A surface that mixes charged glutamates with nonpolar side chains and exposed backbone poses a chemical problem: a binder has to cover the greasy parts without stranding polar groups away from water. This site, formed mostly by helices and loops, belonged to a VOC family protein from Actinomycetes, and the binder was a nanobody (VHH) of 119 residues. All structures and binding outcomes here were predicted computationally, and none was measured in an experiment.

Target sequence: MIGRVDEVVVDCQSPAALAEFWSSVLGGEPVHRSDAWSFIDPPGWTRLAFQRVPENKQGKNRLHIDVHVEDVPAASDAAEALGAVRIGKIHIDSVGTFQVLQDPEGNEWCVVRAATGG

Starting nanobody: EVQLVESGGGVVQPGGSLRLSCAASGFTISYYLMSWVRQAPGKGPEWVSRIWVAYDRTYYADSVKGRFTISRDNSKNTLYLQMNSLRPEDTALYYCARWQLGKEVIPSSSQGTLVTVSS

Folding the sequences together gives this model.
């Protein structure tokens, strides 16, 4: 073991705007340190920081956040109201239910719930 | 102190047009999801339109699609709602709101702007 997670950094075009989006999804009051750096401290999780980079997103995420919710259809609707984009339909299988989404900068993520009704 | 000051309301005939303004102070609108909300007499609040200002991405309630246009001027820190083809059911007190922590927030000091559509 070398160390522990200190924070997750998301490279993006608009740190303040993306921090406000993820604050609405995960909680945590946004801190806008500069126009190139913002962060949130979601309850019960590591810091999520947003760093401005000059390049646009290309290709699919290599890291994907799964957000546990109690009701996948309702959470998907709430995410869309915040500006997320649905990718495909809601998937239901023996393991659980999930909806693939994109944040406002096209980063893929999911709202998920395990199959056991809980 | 966060403030949103609505203006541009008035009395118009059906089919008329109005442009509402929302001057923001105490924060930069370009960071936020901003919205217009209306409250008709005797009814609950109804969202009308939203914009992610940084991304210029707009959203409309079905009841106003094709008739209303949300926009902004970042240099003036101001949000707009262009309302065309107005109908009597558009009569309401109109507020702008900022989204914060997943909630539409209207500052307690906001008075709204009244739009009355009557023949």
């Amino acid at each position: 073991m070398i160390g522990r997670v200190d924070e997750v950094v998301v490279d993006c075009q608009s740190p303040a705007a993306l921090a406000e989006f993820w604050s609405s999804v995960l909680g945590g009051e946004p801190v806008h340190r500069s126009d190139a750096w913002s962060f949130i401290d979601p309850p019960g999780w590591t810091r999520l920081a947003f760093q401005r980079v000059p390049e646009n997103k290309q290709g699919k995420n290599r890291l994907h956040i799964d957000v546990h919710v109690e009701d996948v259809p309702a959470a998907s609707d709430a995410a869309e109201a915040l500006g997320a984009v649905r990718i495909g339909k809601i998937h239901i299988d023996s393991v659980g239910t999930f909806q693939v989404l994109q944040d406002p900068e096209g980063n893929e993520w999911c709202v998920v719930r395990a199959a056991t009704g809980g | 102190e966060v403030q949103l000051v609505e203006s541009g309301g008035g009395v118009v005939q059906p089919g008329g047009s109005l442009r509402l303004s929302c001057a923001a102070s105490g924060f930069t609108i370009s960071y936020y999801l901003m919205s217009w909300v209306r409250q008709a007499p005797g009814k609950g609040p109804e969202w009308v339109s939203r914009i992610w200002v940084a991304y210029d991405r707009t959203y409309y309630a079905d009841s106003v699609k094709g008739r209303f246009t949300i926009s902004r001027d970042n240099s003036k820190n101001t949000l707009y709602l262009q309302m065309n083809s107005l109908r009597p059911e558009d009569t309401a007190l109109y507020y702008c709101a900022r989204w914060q922590l997943g909630k539409e927030v209207i500052p307690s000091s906001s008075q709204g702007t009244l739009v009355t559509v009557s023949s």

Residues were numbered sequentially along each chain, without an antibody scheme. At the start, binder W52 lay against target A17, E20 and F21 and hydrogen bonded to the backbone of L82. Binder Y55 covered target S14, A17, P104 and E105, while binder L33 and W99 both leaned on target L82. Each variant was compared with the parent, meaning the best design up to that point.

The first variant combined R to K at position 57 with Y to Q at position 59, and its predicted affinity was higher. Binder K57 kept the hydrogen bond that arginine had made to the backbone of target P104. Binder Y59 had only grazed target G83, whereas Q59 hydrogen bonded to the backbone of target E80, and binder W52 also gained contact with target P104. The new bond may have helped, but neither substitution was tested alone. Both were carried forward.

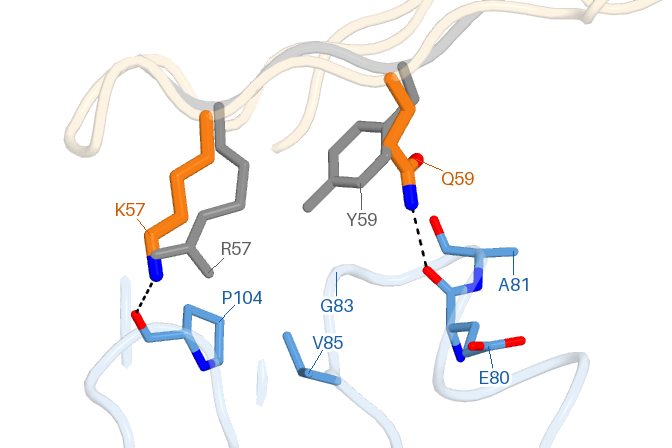
R to K at position 57 and Y to Q at position 59 near target E80, G83 and P104, with old side chains gray, new ones orange and target residues blue. Dashes in these pictures mark polar contacts in a single prediction; the text counts only contacts that most of the models share.

Changing W to Y at position 52 was predicted to impair binding severely. Tyrosine hydrogen bonded to the backbone of target A17 and still touched P104, but gave up the packing against A17, E20 and F21 and the bond to the L82 backbone. Binder K57 also lost its bond to target P104. The smaller ring probably could not span the surface that the indole had covered, and the parent was kept.

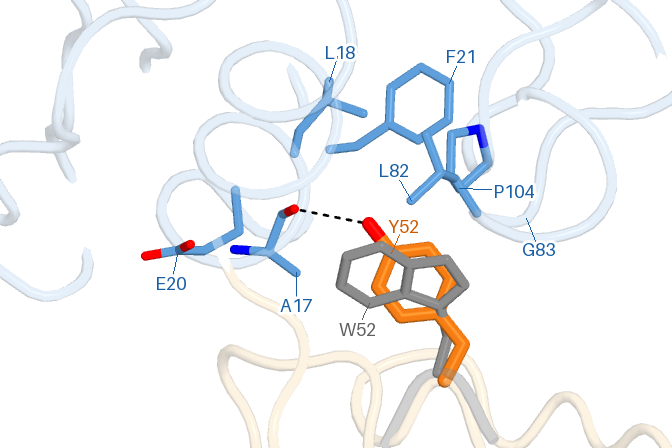
W to Y at position 52, with target A17, E20, F21, L82 and P104.

The variant with Y to W at position 55 was superior by the score. Tryptophan preserved the contacts with target S14, A17, P104 and E105, including a hydrogen bond to E105, and also reached L18. A larger ring that could still donate a hydrogen bond seemed to suit this patch, even though binder W52 lost its packing on target P104 and binder K57 its bond to that residue. This variant became the parent.

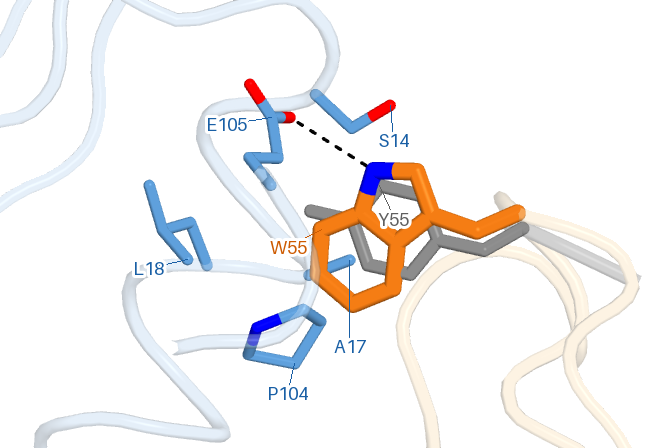
Y to W at position 55, with target S14, A17, L18, P104 and E105.

With Y to N at position 32, predicted affinity was lower. In the parent, binder Y32 rested against target E20, which the shorter asparagine hardly reached. Binder W52 also lost contact with target A17, suggesting that the tyrosine helped to seat nearby parts of the interface. The substitution was dropped.

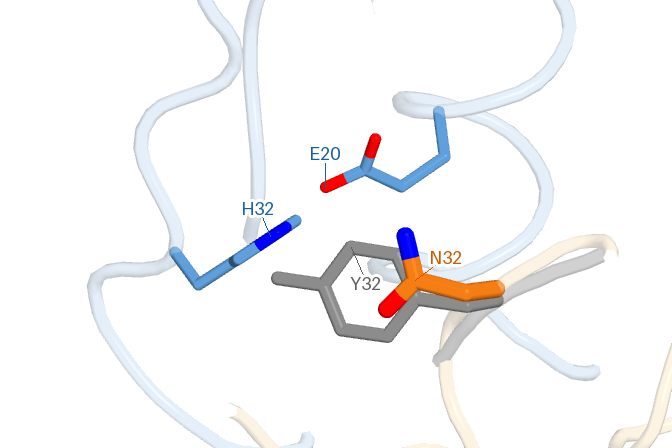
Y to N at position 32, beside target E20 and H32.

Substituting W to F at position 55 was predicted to be harmful. Phenylalanine still met target A17, L18, P104 and E105, but no longer touched S14 and had no donor for the hydrogen bond to E105. Either loss could have accounted for the result, and W55 stayed.

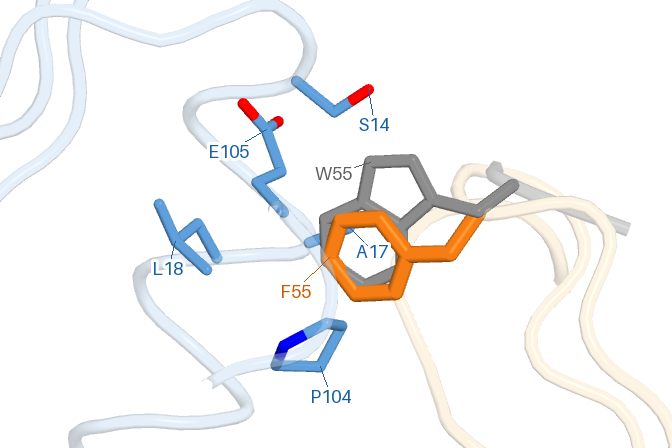
W to F at position 55, among target S14, A17, L18, P104 and E105.

A variant carrying W to V at position 55 was far inferior by the score. The nanobody could no longer be placed reliably on the target, so no new contacts could be assigned. A short, branched valine presumably left bare much of the patch that tryptophan had covered, from target S14 across to E105. The parent was unchanged.

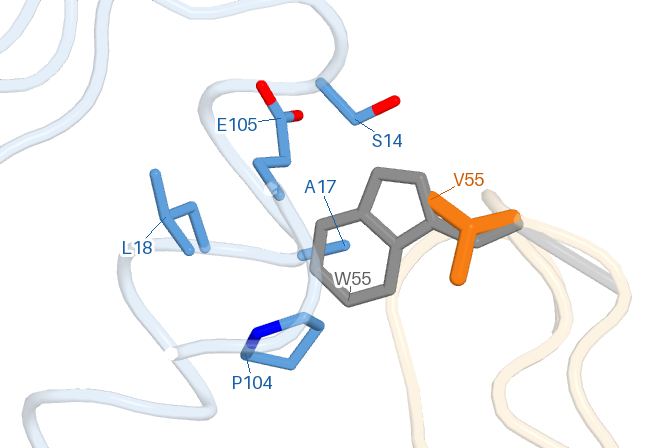
W to V at position 55, with the variant laid onto the parent's pose near target S14, A17, L18, P104 and E105.

Predicted affinity was much lower after W to L at position 52. Leucine made no consistent contact with the target, where tryptophan had engaged A17, E20, F21 and the backbone of L82. Hydrophobic character alone apparently could not replace a broad, flat ring bearing a hydrogen bond donor. W52 was retained.

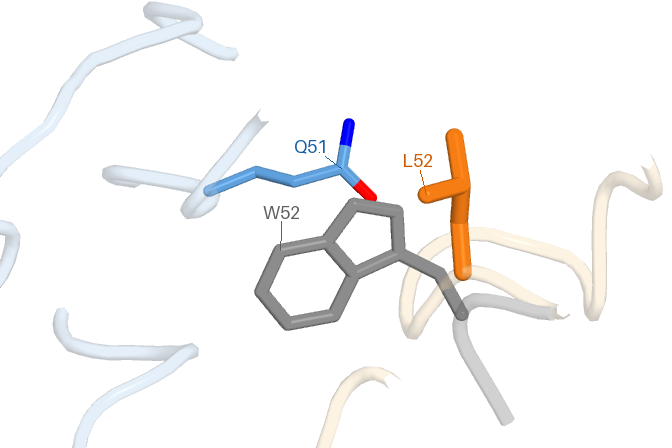
W to L at position 52, with the parent laid onto the variant's pose and target Q51 drawn.

Together, Y to R at position 32 and L to Y at position 33 were predicted to impair binding greatly. The parent's Y32 and L33 had rested on target E20 and L82 respectively, but the variant had no dependable bound arrangement. Arginine can in principle pair with glutamate, and tyrosine might have crowded the space that leucine filled, but there were no contacts to show which substitution did the damage. Neither was kept.

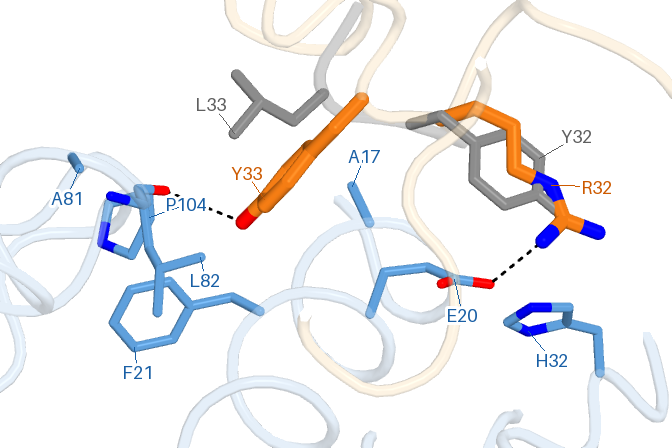
Y to R at position 32 and L to Y at position 33, with target E20, F21, A81 and L82.

The substitution Q to K at position 100 was predicted to improve binding. Binder Q100 had hydrogen bonded to target E29 in the starting design but had no lasting contact in the parent. Lysine formed salt bridges with target E20 and E29, and neighboring binder L101 came to rest on target S23. A flexible, positively charged side chain was a plausible match for these carboxylates, and the variant became the parent.

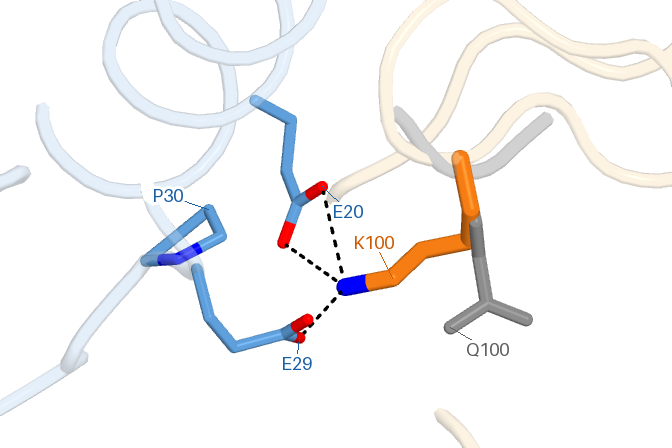
Q to K at position 100, with target E20, E29 and P30.

Pairing Y to F at position 31 with W to Y at position 99 gave a much lower predicted affinity. The local contacts did not explain this, since F31 still lay on target A16 and H32, and Y99 on target L82. The losses appeared elsewhere: binder K100 lost its salt bridge to target E29, and binder R50 and L101 no longer packed against target A81 and S23 respectively. The interface may have shifted, though neither substitution could be singled out. Both were discarded.

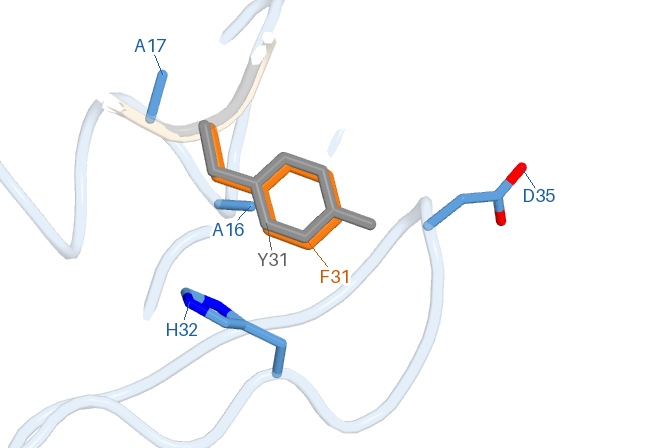
Y to F at position 31, with target A16, A17, H32 and D35.

Reversing a charge, K to E at position 57, was predicted to be very harmful. The parent's lysine lay against target P104, whereas the glutamate variant could not be positioned with confidence. Repulsion from an acidic surface that included target E105 was a reasonable inference, consistent with both arginine and lysine having been accommodated here. K57 remained.

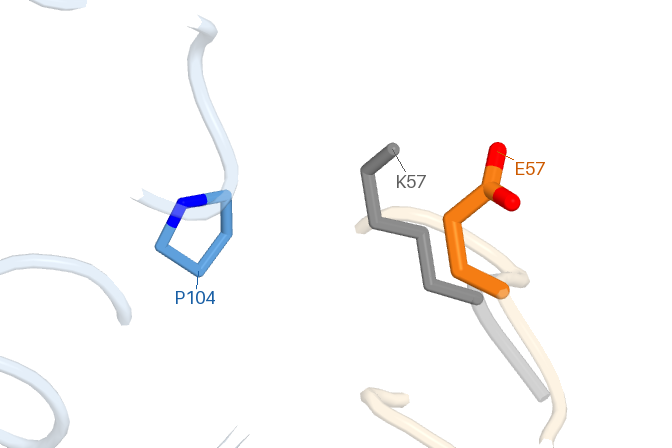
K to E at position 57, with the variant laid onto the parent's pose beside target P104.

The combination of W to Y at position 52 and L to G at position 101 was far inferior by the score. This time Y52 kept the hydrogen bond to the target L82 backbone, but it sat on L82 and G83 instead of A17, E20 and F21. Glycine gave up the leucine's contact with target S23 and only brushed S24. Binder R50 stopped packing against target A81, and binder K57 traded packing on target P104 for a backbone hydrogen bond. Tyrosine had already fared badly alone, so the cost of the glycine remained unclear. The parent stood.

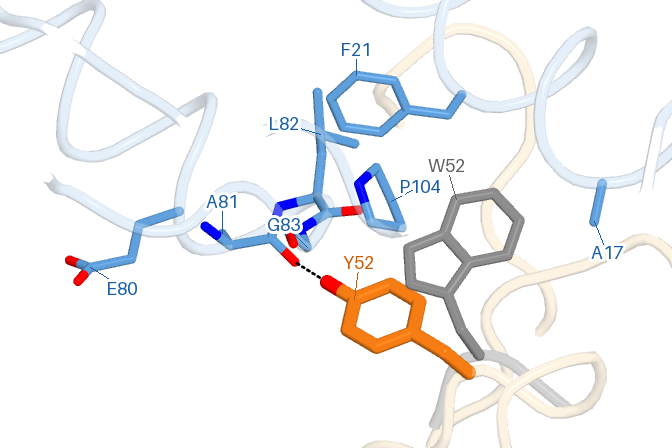
W to Y at position 52, with target A17, F21, L82, G83 and P104.

Introducing R to V at position 50 along with W to H at position 55 was predicted to impair binding sharply. In the parent, R50 touched target A81 and hydrogen bonded to its backbone, while W55 covered the patch around target L18 and P104. No trustworthy placement emerged for the variant. Both new side chains were smaller and may have lacked the reach, but their effects could not be separated, and neither was adopted.

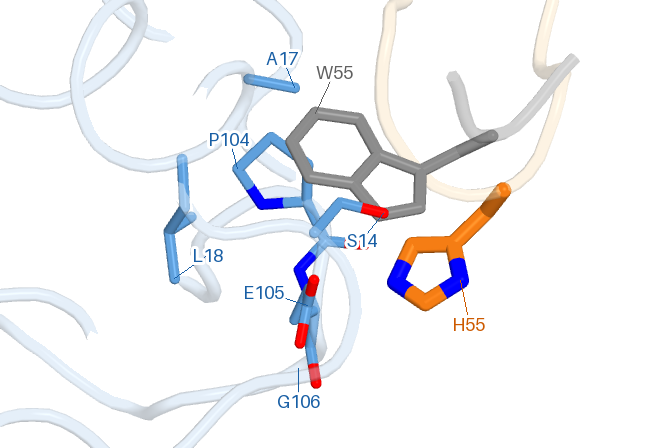
W to H at position 55, with the variant laid onto the parent's pose near target S14, A17, L18, P104 and E105.

For R to I at position 50 with W to M at position 52, predicted affinity was far lower. Isoleucine lost the arginine's hold on target A81 and found no stable replacement. Methionine lay on target G83 and P104, leaving the tryptophan's contacts with A17, E20, F21 and L82 unmade. Binder K57 also came off target P104, and binder Q59 lost its bond to target E80. This fitted the other replacements of W52, without isolating the role of R50. The parent was kept.

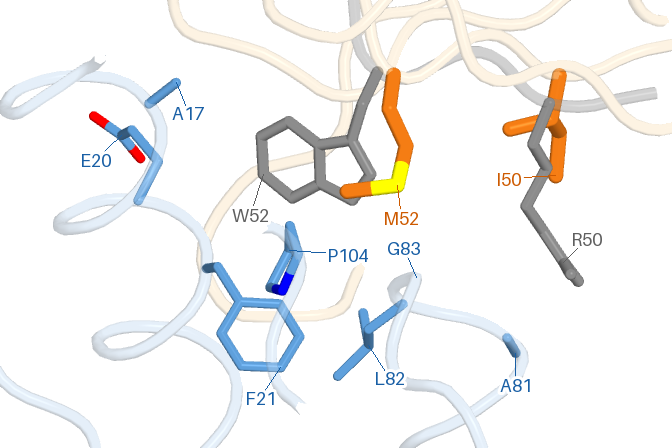
R to I at position 50 and W to M at position 52, with target A17, E20, F21, A81, L82, G83 and P104.

The change from Y to G at position 32 was predicted to be strongly harmful. With no side chain there, the contact with target E20 disappeared, and binder W52 again lost target A17. The penalty was larger than with asparagine, perhaps because glycine removed all side chain packing and also loosened the loop. Y32 stayed in place.

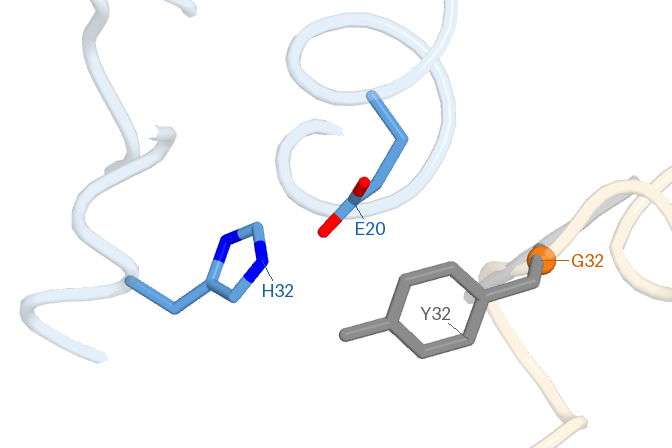
Y to G at position 32, beside target E20 and H32.

A variant with W to E at position 99 was inferior by the score. Tryptophan had pressed against target L82, whereas glutamate only skimmed L82 and E20, and binder R50 lost its packing on target A81. A carboxylate was probably a poor neighbor for both a leucine and another acid. The substitution was not carried forward.

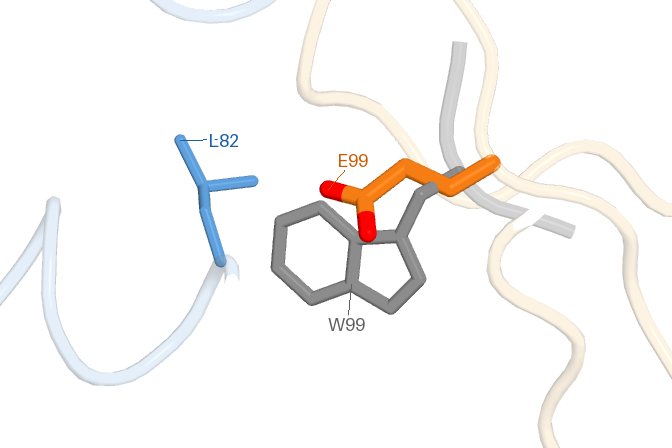
W to E at position 99, beside target L82.

The best design overall therefore carried R to K at position 57, Y to Q at position 59, Y to W at position 55 and Q to K at position 100. Its predicted affinity was much higher than that of the starting nanobody, and its interface was modelled with confidence.

Final nanobody: EVQLVESGGGVVQPGGSLRLSCAASGFTISYYLMSWVRQAPGKGPEWVSRIWVAWDKTQYADSVKGRFTISRDNSKNTLYLQMNSLRPEDTALYYCARWKLGKEVIPSSSQGTLVTVSS

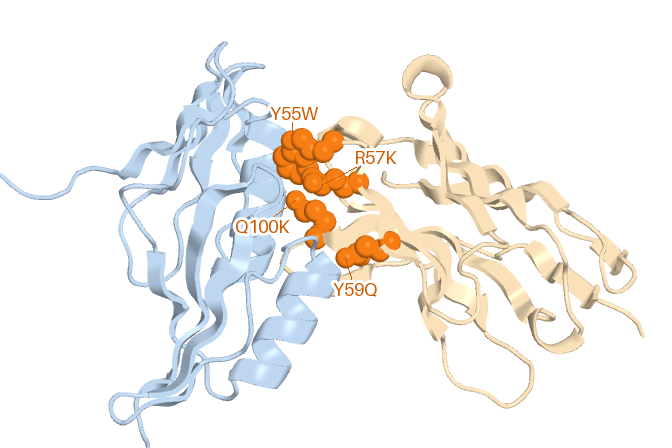
The whole final complex, with the target pale blue, the binder pale orange and the side chains that differ from the start as orange spheres.

Against this target, the predictions favored an interface built on tryptophans at binder positions 52 and 55, each combining broad packing with a hydrogen bond. W52 bridged target A17, E20 and F21 to the L82 backbone, and W55 covered target S14, A17, L18 and P104 while bonding to E105. They also favored an aromatic side chain at binder position 32 against target E20, tryptophan at 99 against target L82, and lysine at 100 to pair with target E20 and E29. Binder K57 and Q59 were favored as a pair, meeting target P104 and the E80 backbone. Binder Y31, L33, R50, L101 and G102 completed the modelled interface, although their individual contributions were never isolated.

The predictions argued against smaller side chains at binder positions 32, 52 and 55, including smaller aromatic rings in place of either central tryptophan. They also disfavored glutamate at 57 or 99, which brought negative charge to an already acidic surface.